User: How can a small protein grip a stretch of β-strands whose small, greasy side chains lie among lysines and arginines? My target is the acyl-CoA thioesterase FadM from Paracoccaceae, and I have a 77-residue minibinder.

Target: MQPMRFIVGSRDCDELGHLNVSGYIYYCNRAGSAFMRDIGWPPGQGNGGRRYSFAAVHVVSDYLAEVREGQAILVRAGVAKIGGKSVTFDNRITLEDGTPVFRSLWKSALMDLDTRRAVEVPDDLRSALEVGLVARYWGK

Starting binder: MSRREQAIEVGKMFKDVYGEDAEEDLSEEEVKLNFLIFLQSMYDLGLIEKPYDSPFDEDFDEEEYKEVEDVFNEVMS

Advisor: It must cover nonpolar surface while accommodating the charges around it. Here the binder's first two helices lie against target A55, A56, V57, A109 and M111, while its loops reach target H58, K81 and R116. All structures and binding effects are computational predictions, with no experimental measurements behind them.

User: Is a variant with D21E, E23A, S41D and I48M predicted to bind more weakly or more strongly than the start?

Advisor: Far more weakly, the prediction says, with no reliable pose. Binder D21 pairs with target K81, E23 touches target H58, and S41 hydrogen-bonds to target A56's backbone. Burying an aspartate at 41 could be costly, but no substitution is isolated. The start stays.

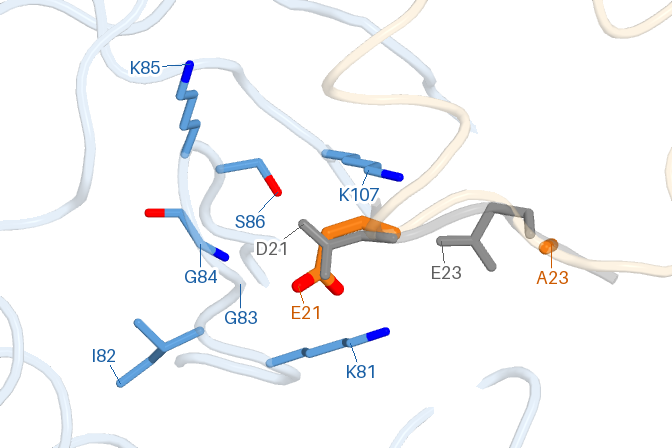
D21E and E23A laid onto the earlier pose near target K81 and K107, with old side chains gray, new ones orange and target residues blue. Dashes in these pictures mark polar contacts in a single prediction; a bond that most other predictions lack is treated as absent in the text.

User: Can you tell me whether L26E with I37M improves or worsens predicted binding?

Advisor: It improves predicted binding, and this becomes the best design so far. Binder 26 trades packing on target H58 for a hydrogen bond to it. Where I37 touches only target A56, the longer, flexible methionine extends along the strand to V59. Either change could be responsible.

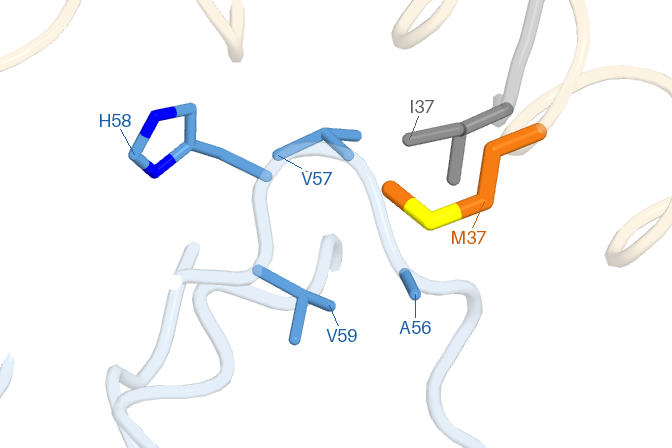
I37M beside target A56, V57, H58 and V59.

User: Do E26R and F38L make the binder less effective?

Advisor: Yes, less effective in the model. Binder R26 still hydrogen-bonds to target H58. However, F38 spans target A55, V57, A109 and M111, while leucine reaches only V57, suggesting that this patch needs a broader side chain.

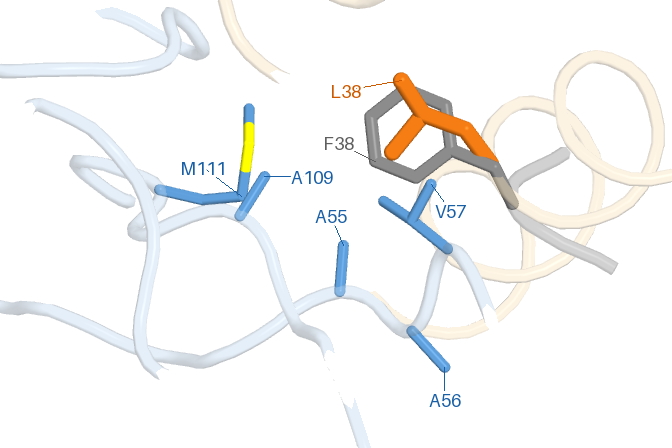
F38L beside target A55, V57, A109 and M111.

User: Would F14Y with V17A be expected to bind more weakly or more strongly than the best design so far?

Advisor: Much more weakly, by prediction, as no dependable pose emerges. Binder F14 and V17 both rest on target V57, and V17 also covers target A109. Adding a hydroxyl while trimming a valine may spoil that nonpolar fit.

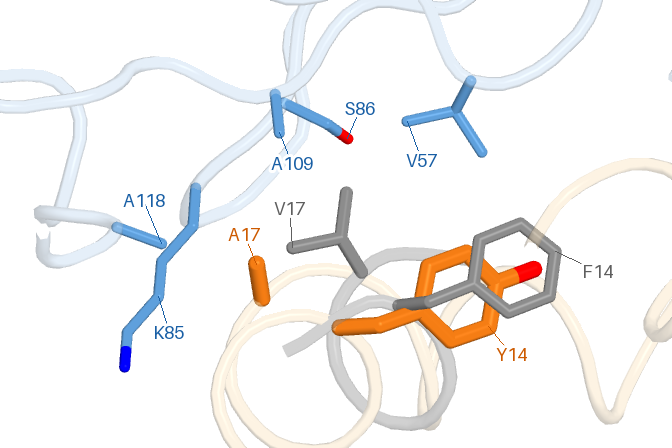
F14Y and V17A near target V57 and A109.

User: Do E20H, D21E, N34T and G46E improve or worsen computed binding?

Advisor: They worsen it greatly, by prediction. Binder E20 hydrogen-bonds to the backbone of target G84 and K85 and to S86, whereas histidine makes no lasting contact. Binder 21 also switches its salt bridge from target K81 to K107. Losing the carboxylate's hold on that turn is a plausible cause.

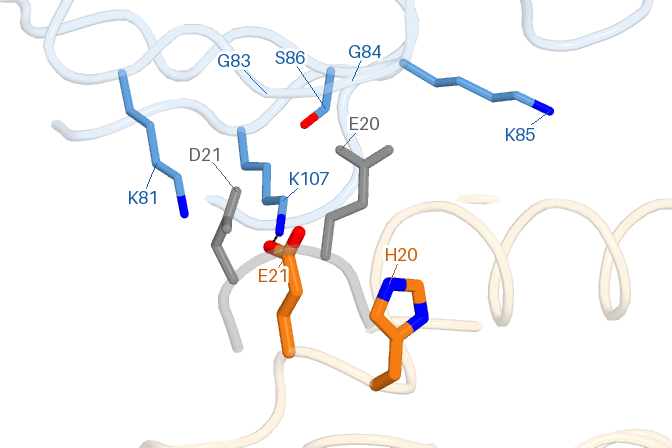
D21E and E20H near target K81, G84, K85, S86 and K107.

User: Do Y18S and D21Y render the binder less effective?

Advisor: Yes, far less in the calculations. Serine gives up binder Y18's contacts with target H58 and K107. The new Y21 lies against target V57 and K107 through A109, but the salt bridge to target K81 is gone and binder V17 loses its usual partners. New contacts need not compensate for displaced ones.

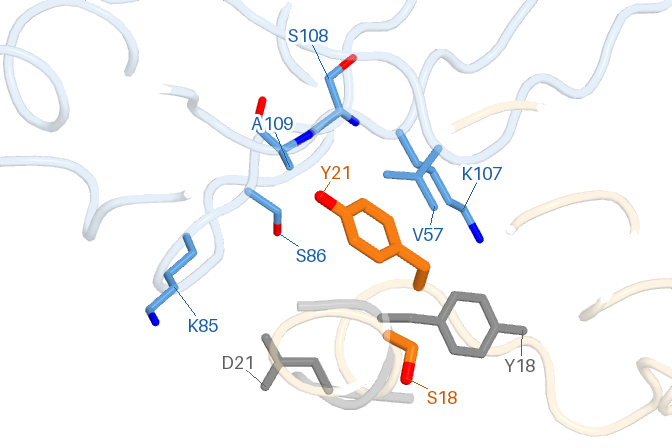
D21Y and Y18S near target V57, K107 and A109, with the old binder laid onto the new pose.

User: Would M13Y, F14L, E20T and M37V give weaker or stronger predicted binding?

Advisor: Much weaker is the expectation. Binder T20 still touches target G84 and K85 but lacks glutamate's hydrogen bonds, V37 falls short of target H58 and V59, and Y13 leaves target M111 for R116. Binder L14 retains target V57. The blame cannot be divided.

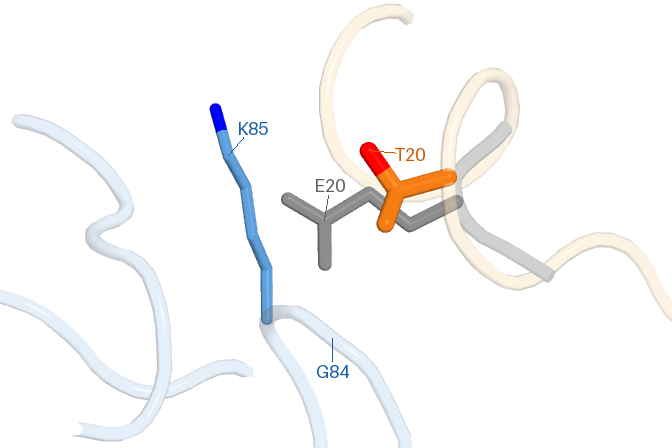
E20T beside target G84 and K85, with the old binder laid onto the new pose.

User: Can you tell me whether E20M, F38R, L45F and L47K help or hurt?

Advisor: They hurt badly in the prediction, leaving no credible pose. Methionine cannot reproduce binder E20's side-chain hydrogen bonds. Positive charges also replace binder F38 and L47, which both pack against target M111, and lysine would probably repel nearby target R116.

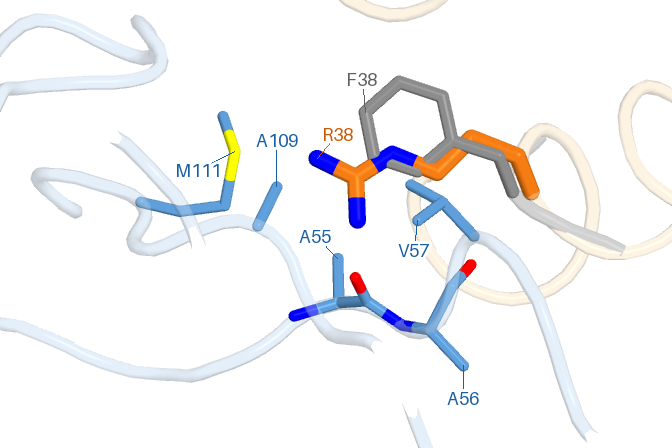
F38R laid onto the earlier pose near target A55, V57, A109 and M111.

User: Do E26G, V31K, L47I and F60Y make it less effective?

Advisor: No, about equally effective as modelled, so they are not kept. Binder G26 loses the hydrogen bond to target H58, though binder N34 gains one. Binder I47 keeps target R116 but releases M111 and L113, so those leucine contacts seem dispensable. Binder 31 and 60 stay clear of the target.

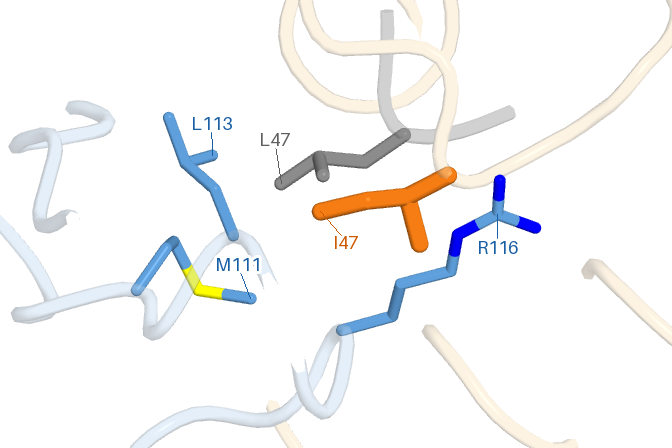
L47I near target M111, L113 and R116.

User: Is M37I with L45R predicted to bind more weakly or more strongly?

Advisor: More weakly, according to the model. Isoleucine shrinks binder 37's reach to target A56 alone. Binder R45 gains a hydrogen bond to target F54's backbone but loses leucine's packing on target S53, and the new bond is apparently too little to offset the losses.

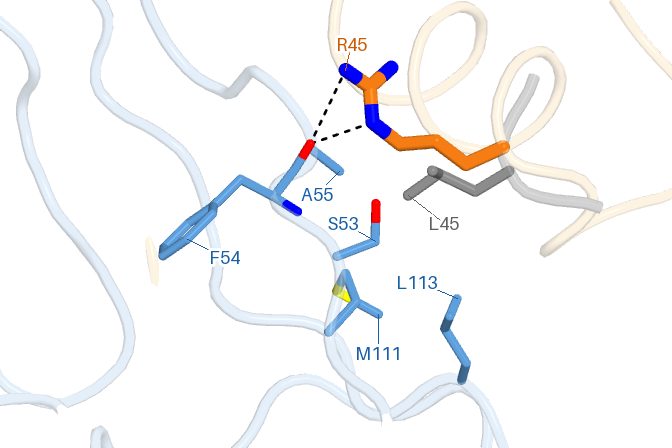
L45R beside target S53, F54 and A55.

User: Does F38W with L47E improve or worsen modelled binding?

Advisor: It worsens it sharply, with no trustworthy pose predicted. Tryptophan may be too bulky for binder F38's place over target V57 and M111. Glutamate at binder 47 might suit target R116, but it also brings charge toward nonpolar target M111 and L113.

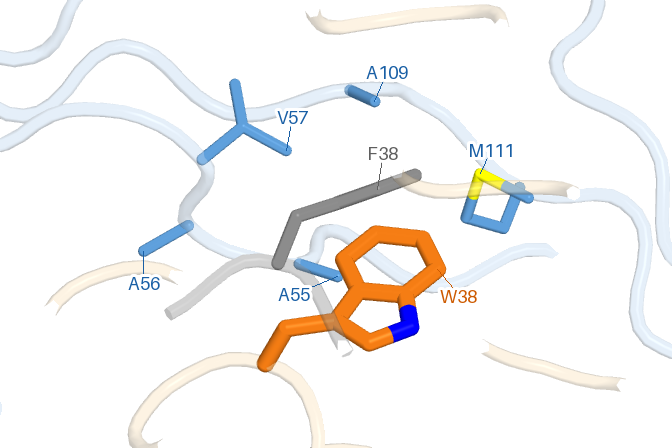
F38W near target A55, V57, A109 and M111.

User: Do D16E, E20N, N34Y and I48V render the binder less effective?

Advisor: Yes, far less, and the model cannot place it with confidence. Asparagine is shorter than binder E20 and uncharged, so it may miss the target's G84 to S86 turn. Tyrosine at binder 34 could also crowd target H58.

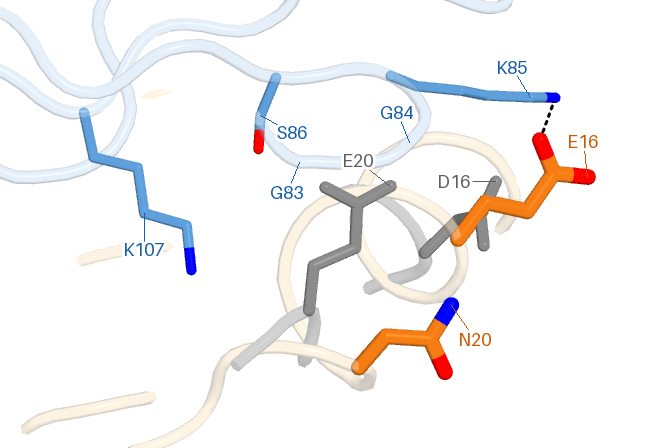
E20N and D16E near target G84, K85, S86 and K107.

User: Would a variant with M13Q, A22G, E24P and L47V be predicted weaker or stronger?

Advisor: Stronger, by prediction, making it the best design so far. Binder Q13 keeps methionine's packing on target M111 and R117, and its amide adds a hydrogen bond to target A118's backbone. Binder P24 newly touches target H58, while G22 only grazes target K107. Binder V47 retains just target R116, which gains a salt bridge from binder E9. No single substitution can take the credit.

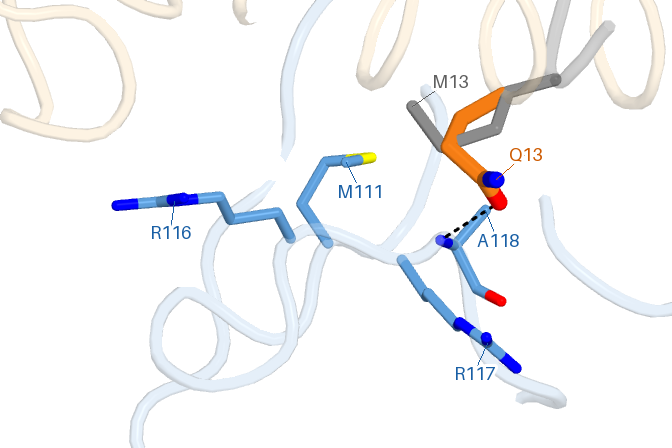
M13Q beside target M111, R116, R117 and A118.

User: Can you tell me whether F14L with V47A improves or worsens that?

Advisor: It worsens the computed binding. Binder L14 still meets target V57, but binder V17 no longer does. Binder A47 swaps packing on target R116 for a backbone hydrogen bond, and E9's salt bridge disappears. The smaller side chains may give their neighbours less support.

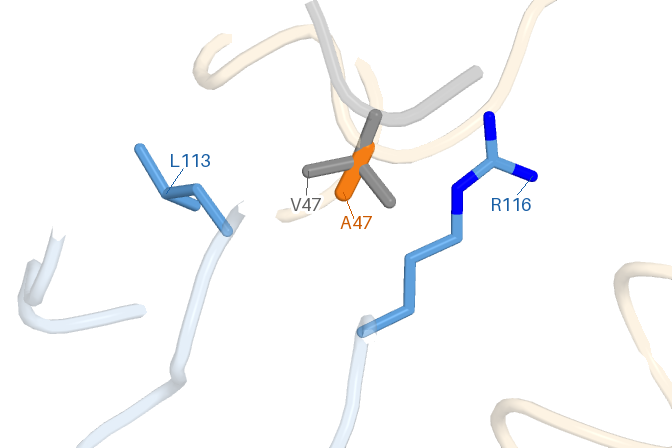
V47A near target L113 and R116.

User: Do Q13M, P24E, M37I and V47L make it less effective?

Advisor: Yes, less effective as predicted. These all restore starting residues. Binder L47 regains target M111 and L113, but binder 13 loses its bond to target A118, 24 leaves target H58, and 37 retreats to target A56. Binder E9's salt bridge goes too.

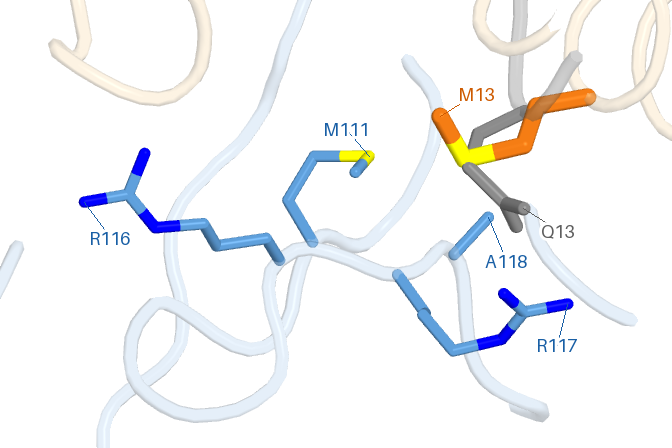
Q13M near target M111, R117 and A118.

User: Would a variant with Q13Y, F14A, D21Q and M37R be expected to bind more weakly or more strongly?

Advisor: Far more weakly, as computed, with no convincing pose. Alanine removes binder F14's ring from target V57, glutamine cannot form D21's salt bridge to target K81, and arginine puts charge over target A56, V57 and V59. Any of these could contribute.

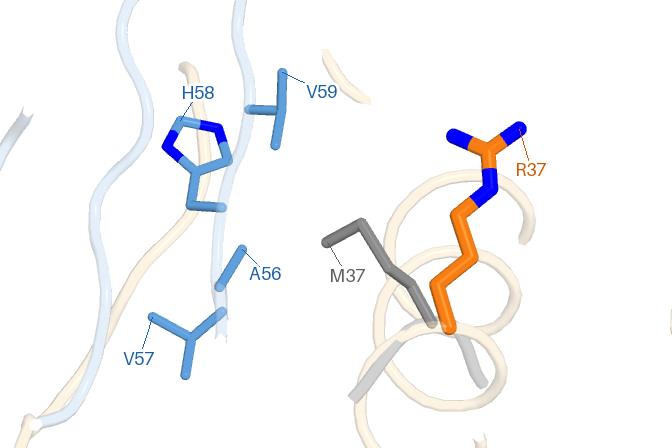
M37R laid onto the earlier pose near target A56, V57, H58 and V59.

User: Does M1A with Q13L improve or worsen computed binding?

Advisor: It worsens predicted binding greatly. Binder M1 only brushes target R116, so position 13 is the likelier cause. Leucine packs on target M111 and A118 but loses R117 and the hydrogen bond, and the salt bridges of binder E9 and D21 vanish. Methionine also lacks that bond, so leucine's branched shape may matter too.

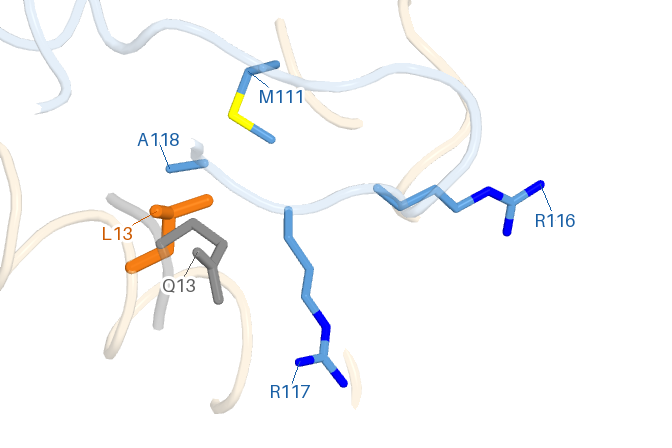
Q13L near target M111, R117 and A118.

User: Do Y18F, E20D, M37A and P51F render the binder less effective?

Advisor: Yes, far less in the model. Binder D20 keeps the charge but has no stable contact, suggesting that glutamate's length matters. Binder F18 shifts from target H58 toward A109, A37 touches only target V57, and F51 stays off the interface.

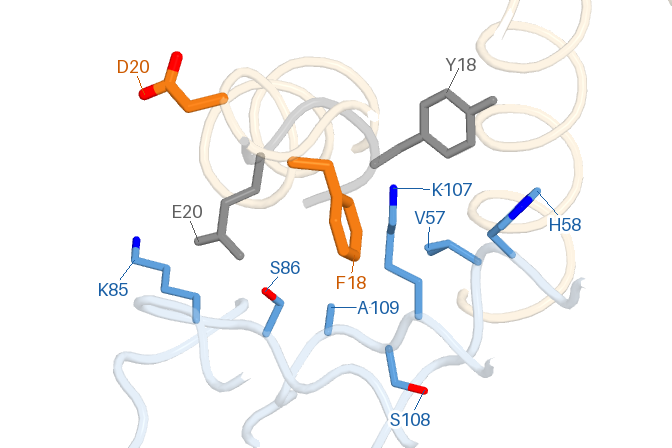
Y18F and E20D near target V57, H58, K85, K107 and A109.

User: Would D16E with D21R be predicted weaker or stronger?

Advisor: Weaker is the prediction. Binder E16 preserves the salt bridge to target K85. Binder R21, however, puts a positive charge beside target K81, turning attraction into probable repulsion.

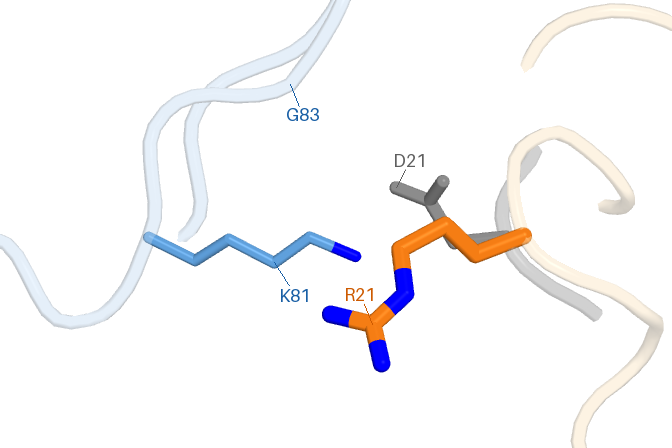
D21R near target K81 and G83.

User: Which design is best overall, and what does this target want?

Advisor: The best carries L26E and I37M together with M13Q, A22G, E24P and L47V. It is predicted to bind far better than the start, with a confidently modelled interface.

Final binder: MSRREQAIEVGKQFKDVYGEDGEPDESEEEVKLNFLMFLQSMYDLGVIEKPYDSPFDEDFDEEEYKEVEDVFNEVMS

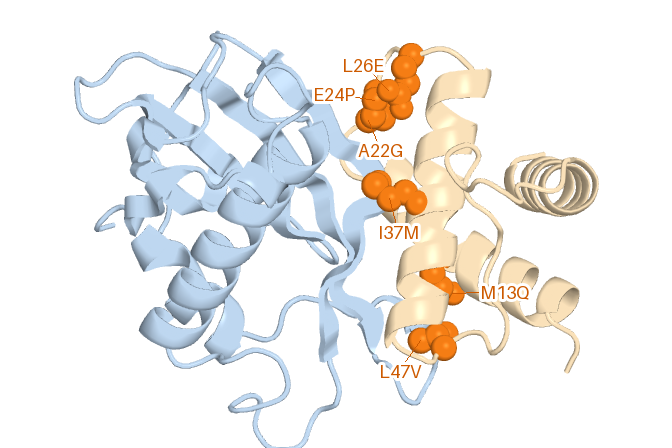
The whole final complex, with the target pale blue, the binder pale orange and side chains that differ from the start as orange spheres.

The predictions favor a fitted nonpolar core of binder F14, V17, M37 and F38 around target V57, with Y18 beside it and L45 at its edge. Around that core, they favor glutamate at binder 20 for the target's G84 to S86 turn, and acidic binder residues 9, 16 and 21 facing target R116, K85 and K81. Glutamine suits binder 13, where it reaches target A118's backbone, and a branched nonpolar side chain suits 47.

Because substitutions come in groups, these preferences are inferences. The predictions argue against resizing F38, shortening M37, replacing E20, putting charge into the core, or setting a positive side chain against the target's lysines.